The target was a chromosome segregation ATPase from Burkholderiales, possibly a single domain of it. A nanobody was modelled against a largely helical site that mixes nonpolar and charged side chains.

Target sequence: MDHQSVKQSLDRLRAALESGAPLDDQLKSDLAALDADIHRLIDGQPPQAETGLVERARELSLRFAERHPTVALVLRELGTLLEGIGA

Starting nanobody: EVQLVESGGGVVQPGRSLRLSCAASGFTISKYEMHWVRQAPGKGLEWIGNINPKGSTAYNPSLKSLVTISRDDSTNTLYLQMNSLRAEDTAIYYCARDDDEDGEGYSGDEPSVYWGKGTLVTVSS

Backbone model:
Amino acid sequence: MDHQSVKQSLDRLRAALESGAPLDDQLKSDLAALDADIHRLIDGQPPQAETGLVERARELSLRFAERHPTVALVLRELGTLLEGIGA
Amino acid sequence: EVQLVESGGGVVQPGRSLRLSCAASGFTISKYEMHWVRQAPGKGLEWIGNINPKGSTAYNPSLKSLVTISRDDSTNTLYLQMNSLRAEDTAIYYCARDDDEDGEGYSGDEPSVYWGKGTLVTVSS
């Protein structure tokens, strides 16, 4: 598994969030849950949510697209990387 | 093999202009949405803008008057023109390829986003 590319993408996600417009509370919560589940995957632990990581990353990318283009771009990257490692 | 190589960075004086290049190989640049993104030291990633396959551009509203994105399809190269540079424009500048298809164009074994390694621009007197 190529966890290194996923880790790099997560670092980019964090950096993208530092420069963006404020997030509403629901977006913050959904992103935090995704981030936690991706970290569980990297650590070899089962995710807590039932919906798969790829679908969640892609859905969130669409919700970020208008006001947070860099976050949306990184979430698209994450979705594809997660799909490539079988998540 | 998809590669993106940024160039044209360096030290420039405030008030000057600079054009960055992003040379693409392994794909046809005009078939993808291409982005410029930057990261200032100790700061987050800031979206600069993009250009879509039809040649339409969109920009970060805070930078729109200072930057222009263009593409030369004959050299497969993306450009970022920056004007009236300020110290706050000091950053590593990245280009990125986005597979912004209708969500149904790729398997799961190829990245949908490719990033260049970046080129450093330092604006200093």
């Amino acid at each position: 598994m190529d966890h290194q590319s996923v880790k790099q993408s997560l670092d980019r996600l964090r950096a993208a969030l530092e420069s963006g417009a404020p997030l509403d509370d629901q977006l913050k919560s959904d992103l935090a849950a995704l981030d936690a589940d991706i970290h569980r995957l990297i650590d070899g632990q089962p995710p807590q949510a039932e919906t798969g990581l790829v679908e969640r990353a892609r859905e969130l990318s669409l919700r970020f697209a208008e006001r947070h283009p860099t976050v949306a771009l990184v979430l698209r990257e994450l979705g594809t990387l997660l799909e490539g490692i079988g998540a | 093999e998809v590669q993106l190589v940024e160039s044209g960075g360096g030290v420039v004086q405030p008030g000057r202009s600079l054009r960055l290049s992003c040379a693409a190989s392994g794909f046809t640049i005009s078939k993808y949405e291409m982005h410029w993104v930057r990261q200032a030291p100790g700061k987050g990633l800031e979206w600069i803008g993009n250009i879509n396959p039809k040649g339409s551009t969109a920009y970060n509203p805070s930078l729109k008057s200072l930057v222009t994105i263009s593409r030369d399809d004959s050299t497969n190269t993306l450009y970022l023109q920056m004007n009236s540079l300020r110290a706050e424009d000091t950053a590593i500048y990245y280009c990125a390829r986005d597979d912004d298809e209708d969500g149904e164009g790729y398997s799961g074994d190829e990245p949908s986003v490719y990033w260049g390694k970046g080129t450093l621009v330092t604006v200093s007197s």

All structures and binding effects described here were computed, not measured. Residues are numbered sequentially along each chain, not by an antibody convention.

In the starting model, binder His35, Asp98, Val113 and Trp115 surrounded target Leu73. In the binder's framework, Leu45 lay against target Arg12, Ala15, Ala16 and Thr70, and Trp47 against target Pro69.

## Variant 1: G108T

Binder Gly108, in CDR3, only grazed target Gly84. The calculation was indifferent to threonine here. The new residue kept that marginal contact, while binder Tyr106 lost its packing against target Thr80.

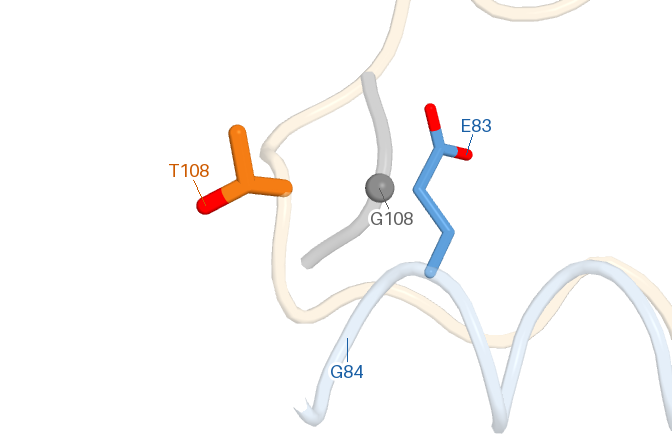
G108T beside target Glu83 and Gly84, with the old side chain gray, the new one orange and target residues blue. Dashes in these pictures mark polar contacts in a single prediction; some don't hold up in repeat predictions, and the text doesn't count them.

## Variant 2: D99Y+V113L

In the binder's CDR3, Asp99 had no steady contact, whereas Val113 rested on target Leu73 and Glu77. The pair of edits was strongly disfavored, and no reliable complex was predicted. Added bulk may have disturbed the fit, but neither edit could be blamed alone.

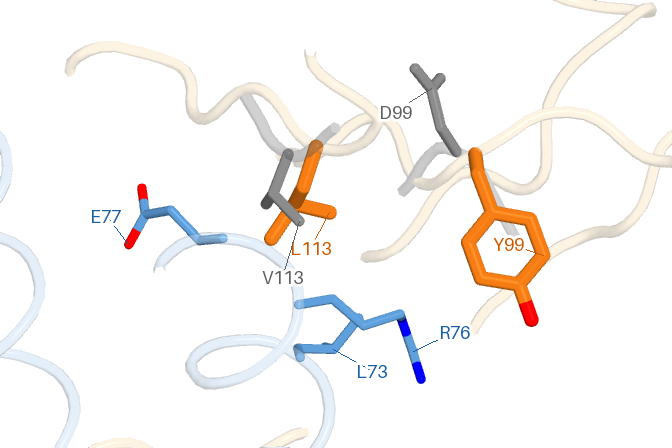
D99Y+V113L with target Leu73, Arg76 and Glu77.

## Variant 3: D100W

Tryptophan replaced binder Asp100, a CDR3 residue that brushed target Arg76. The result was essentially unchanged. The large ring found no steady partner; elsewhere, binder Asp98 gained packing against target Arg76 and binder Tyr106 lost it at target Thr80.

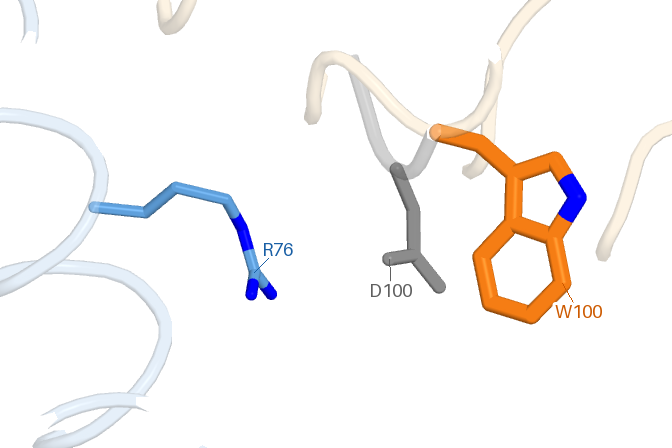
D100W with target Arg76.

## Variant 4: D98N+G108M

Binder Asp98, in CDR3, touched target Leu73 and formed a salt bridge with Arg76, while binder Gly108 grazed target Gly84. The calculation neither favored nor disfavored the pair. Asn98 kept the Leu73 contact and hydrogen-bonded to Arg76, and Met108 packed against Gly84. A similarly sized amide may stand in for aspartate, although methionine could have masked a cost.

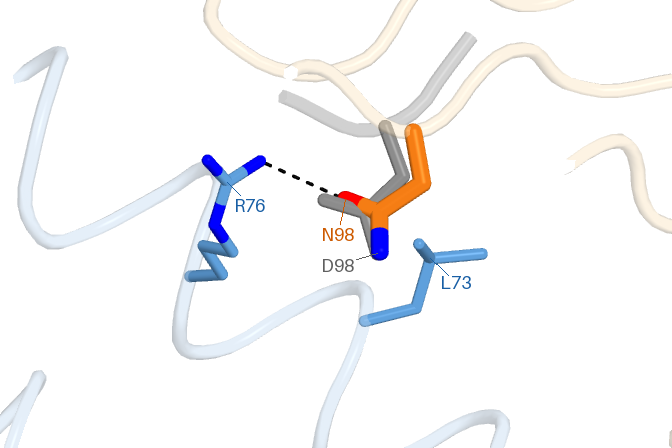
D98N with target Leu73 and Arg76.

## Variant 5: G108N

Binder Gly108, lightly touching target Gly84, became asparagine. This made no appreciable difference. Asn108 only skimmed target Glu83, consistent with a tolerant position at the interface's edge.

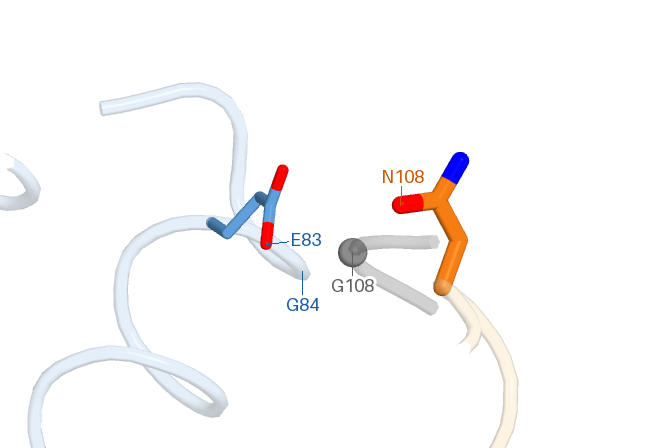
G108N with target Glu83 and Gly84.

## Variant 6: G105Y

Binder Gly105, in CDR3, had no steady target contact. Tyrosine was favored by the calculation, and G105Y was carried forward. Tyr105 had no steady contact either, so its contacts did not explain the gain. Replacing a flexible glycine may have restrained the loop.

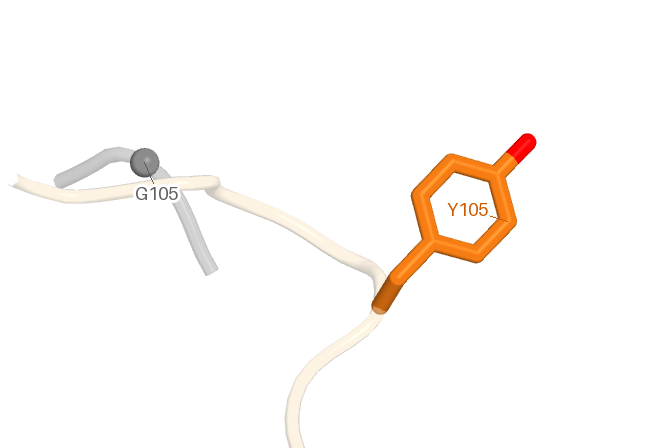
G105Y, with the old binder overlaid on the new pose and no target residue near enough to draw.

## Variant 7: Y106N

In the best design so far, binder Tyr106 of CDR3 lay against target Arg58, Thr80 and Glu83. Substituting asparagine left the prediction about level, and tyrosine stayed. Asn106 held none of those contacts, suggesting that they contributed little overall.

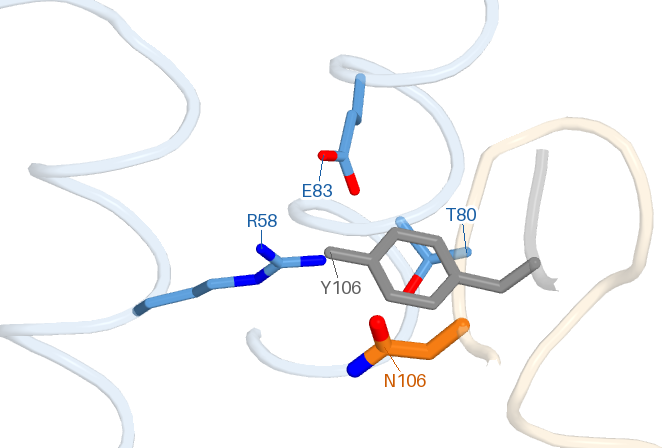
Y106N with target Arg58, Thr80 and Glu83.

## Variant 8: S107T

Binder Ser107, in CDR3, made glancing contact with target Thr80. The calculation showed no preference between serine and threonine. Thr107 had no steady partner, so its extra methyl group apparently added nothing.

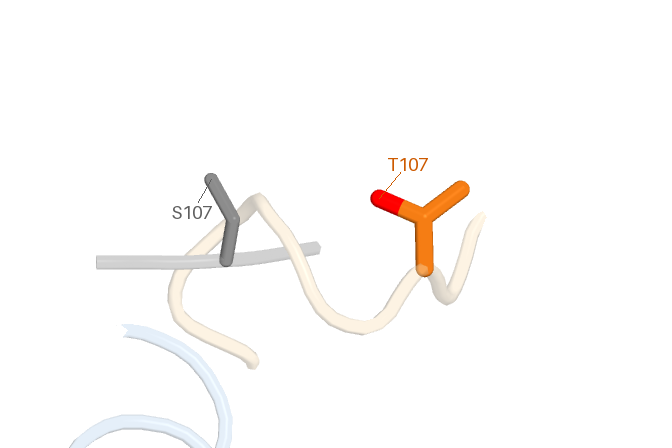
S107T, with the old binder overlaid on the new pose and no target residue near enough to draw.

## Variant 9: S112F

Binder Ser112, in CDR3, touched target Thr80 and hydrogen-bonded to both it and the Arg76 backbone. Phenylalanine was disfavored. It still packed against Thr80 but made neither hydrogen bond, so the small hydroxyl probably suited this polar spot better than a bulky ring.

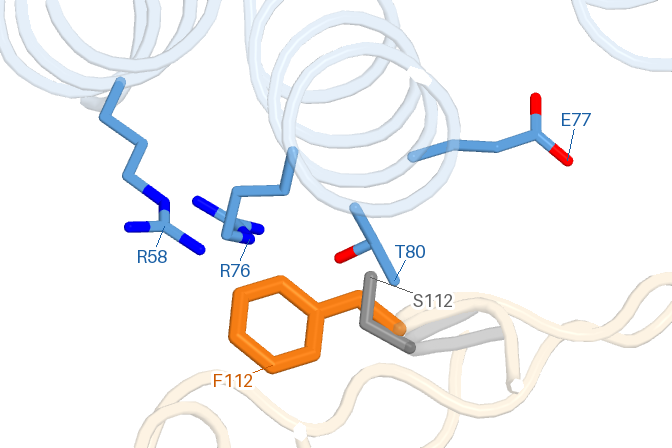
S112F with target Arg58, Arg76, Glu77 and Thr80.

## Variant 10: D98L+S112N

These edits replaced binder Asp98, salt-bridged to target Arg76, and binder Ser112, hydrogen-bonded to target Arg76 and Thr80. The calculation strongly disfavored the combination and could not place the binder reliably. Leucine cannot form a salt bridge, a plausible cost, but the two effects were not separated.

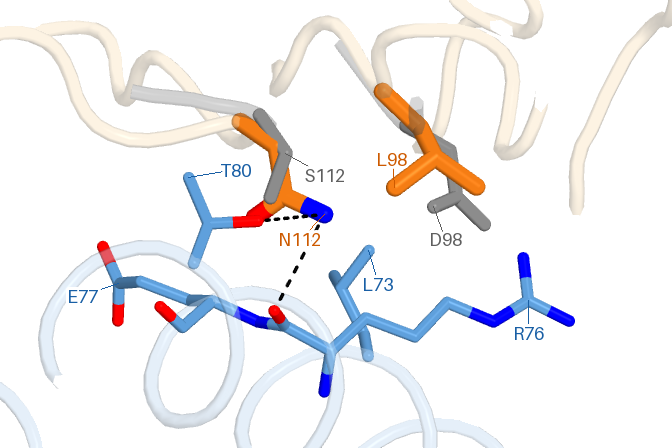
D98L+S112N with target Leu73, Arg76, Glu77 and Thr80.

## Variant 11: D99L

Binder Asp99, which now brushed target Arg76, became leucine. This edit was strongly favored and joined G105Y in the best design so far. Leu99 packed against Arg76, and binder Tyr105 settled onto target Arg58 and Arg76. Binder Tyr106 gained a hydrogen bond to the backbone of target Thr80, while binder Ser112 lost its Thr80 contacts. Leucine probably suited the nonpolar stem of the arginine and helped reseat the loop.

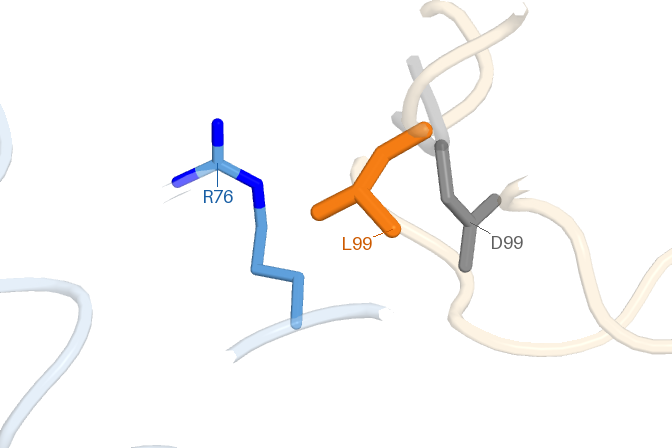
D99L with target Arg76.

## Variant 12: D98W

Tryptophan replaced binder Asp98, which touched target Leu73 and paired with the charge of Arg76. The variant was heavily disfavored, with no dependable binding arrangement. Lost charge and much greater bulk were both likely causes.

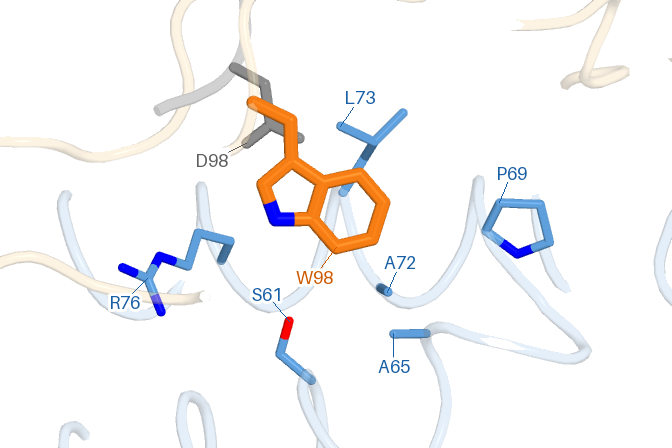
D98W with target Ser61, Ala65, Pro69, Ala72, Leu73 and Arg76.

## Variant 13: D98Y

Binder Asp98, with the same contacts to target Leu73 and Arg76, became tyrosine. The calculation strongly disfavored it. Tyr98 touched both residues and hydrogen-bonded to Arg76, and binder Asp100 took over the salt bridge. However, binder Leu99 lost target Arg76 and binder Tyr106 lost target Thr80, suggesting that the ring displaced the loop.

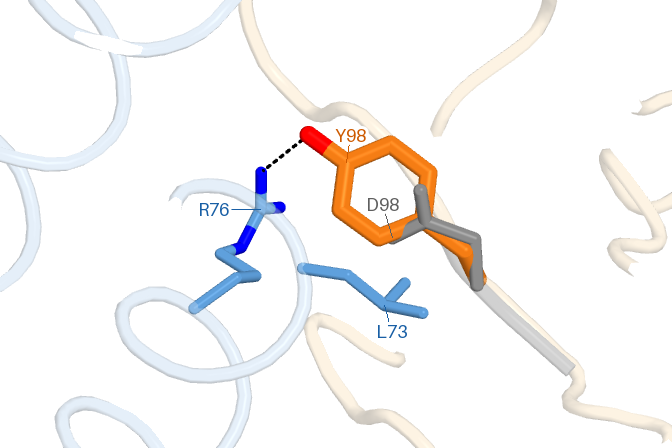
D98Y with target Leu73 and Arg76.

## Variant 14: H35L+A58K

Binder His35, in CDR1, rested on target Leu73, while binder Ala58, in CDR2, had no steady contact. Together the edits were favored, and both were kept. Leu35 retained the Leu73 contact, and Lys58 found no steady partner. Binder Val37 replaced Leu45 against target Thr70, and binder Tyr106 shifted its hydrogen bond from target Thr80 to Glu83. Leucine may match nonpolar Leu73 better than histidine does, but neither edit was tested alone.

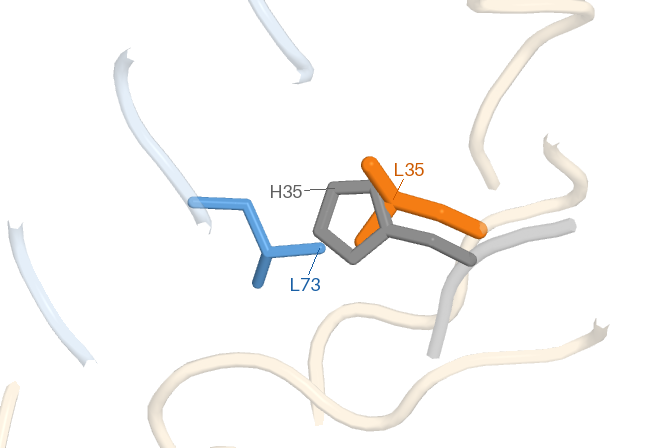
H35L with target Leu73.

## Variant 15: R97V

Binder Arg97, in CDR3, scarcely reached target Leu73. Valine was strongly disfavored by the calculation. That faint contact persisted, but binder Leu99 and Tyr105 lost target Arg76, and binder Tyr106 lost its hydrogen bond to target Glu83. New contacts from binder Ser112 to target Thr80 and binder Trp115 to target Val74 did not compensate. Arg97 may therefore support the loop's shape.

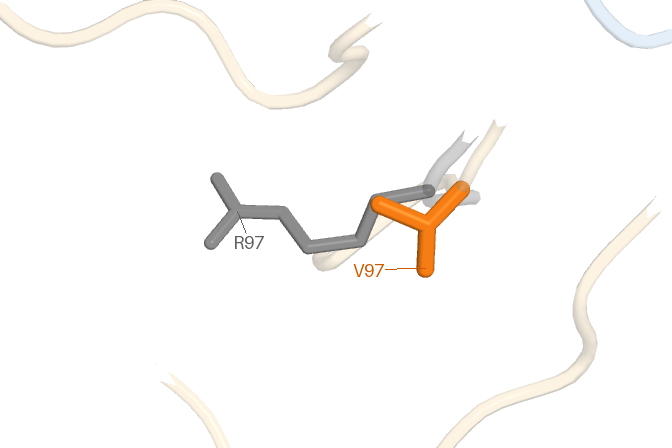
R97V, with no target residue near enough to draw.

## Variant 16: Y105K

Lysine replaced binder Tyr105, which lay against target Arg58 and Arg76. The calculation disfavored the edit. Lys105 made no steady contact, binder Tyr106 lost target Glu83, and binder Val37 lost target Thr70. A positive charge probably suited the arginines less than an aromatic ring did.

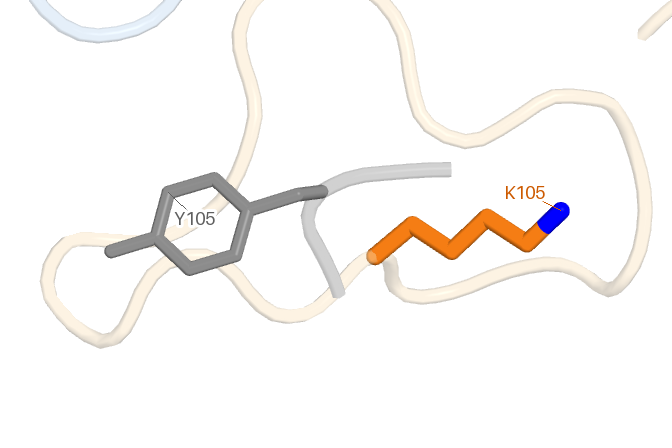
Y105K, with the old binder overlaid on the new pose and no target residue near enough to draw.

## Variant 17: Y105E+V113N

Binder Tyr105 touched target Arg58 and Arg76, and binder Val113 touched target Leu73, Arg76 and Glu77. Changing both was strongly disfavored. Glu105 merely grazed target Thr80, Asn113 had no steady contact, and binder Pro111 came away from Thr80. Lost packing was the likely cause, though each edit's share was unknown.

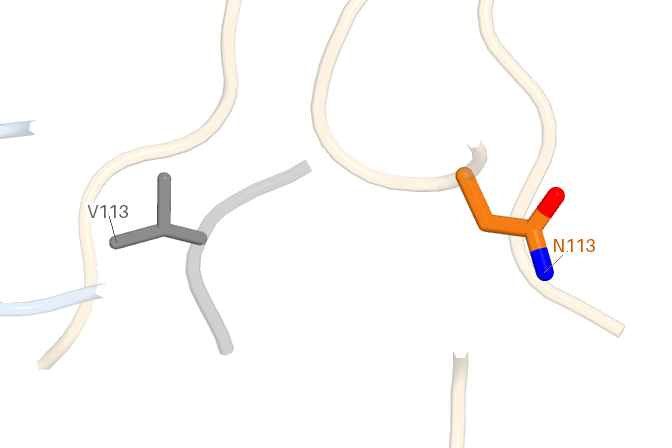
V113N, with the old binder overlaid on the new pose and no target residue near enough to draw.

## Variant 18: L99D

Binder Leu99, packed against target Arg76, was returned to aspartate. The calculation strongly disfavored the reversal and yielded no reliable complex. Together with variant 11, this suggested that the position needs nonpolar packing more than another negative charge near the arginine.

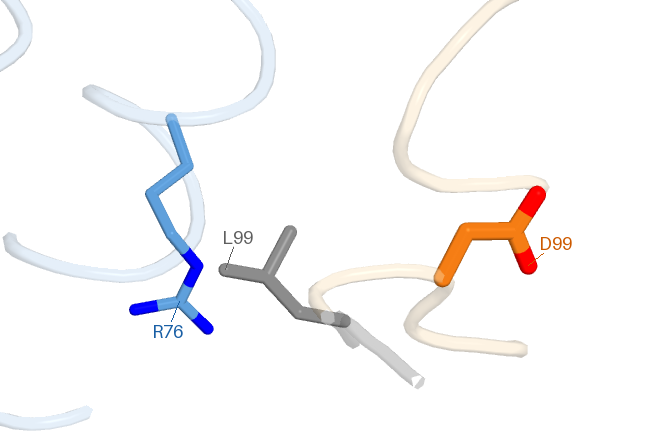
L99D with target Arg76.

## The final design and what the target favors

The best design overall was variant 14, carrying H35L+A58K+D99L+G105Y. It was strongly favored over the start, and its interface was predicted with confidence.

Final sequence: EVQLVESGGGVVQPGRSLRLSCAASGFTISKYEMLWVRQAPGKGLEWIGNINPKGSTKYNPSLKSLVTISRDDSTNTLYLQMNSLRAEDTAIYYCARDLDEDGEYYSGDEPSVYWGKGTLVTVSS

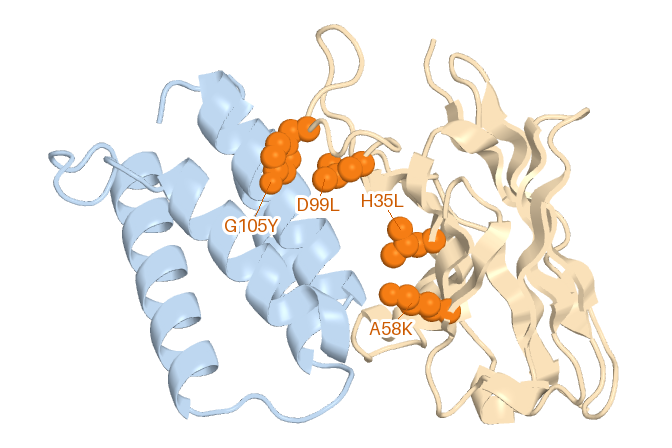
The final complex, with the target pale blue, the binder pale orange and side chains that differ from the start as orange spheres.

The predictions favored a largely nonpolar surface around target Leu73, supplied by binder Leu35, Val113 and Trp115, the last also hydrogen-bonding to target Glu77. Binder framework residues Val37, Leu45 and Trp47 extended this surface over target Arg12, Ala15, Ala16, Pro69 and Thr70, although no framework position was varied.

Target Arg76 was best served by both charge and packing from the binder: a compact polar residue at 98, where aspartate made a salt bridge, leucine at 99, and tyrosine at 105, which also reached target Arg58. The calculation also favored keeping binder Arg97 and a small polar side chain at 112. Binder positions 100 and 106 to 108 tolerated the edits tried.

On these predictions, a binder should avoid bulky rings at 98 and 112, aspartate at 99, lysine at 105, valine at 97, and joint replacement of Tyr105 and Val113 by charged or polar residues.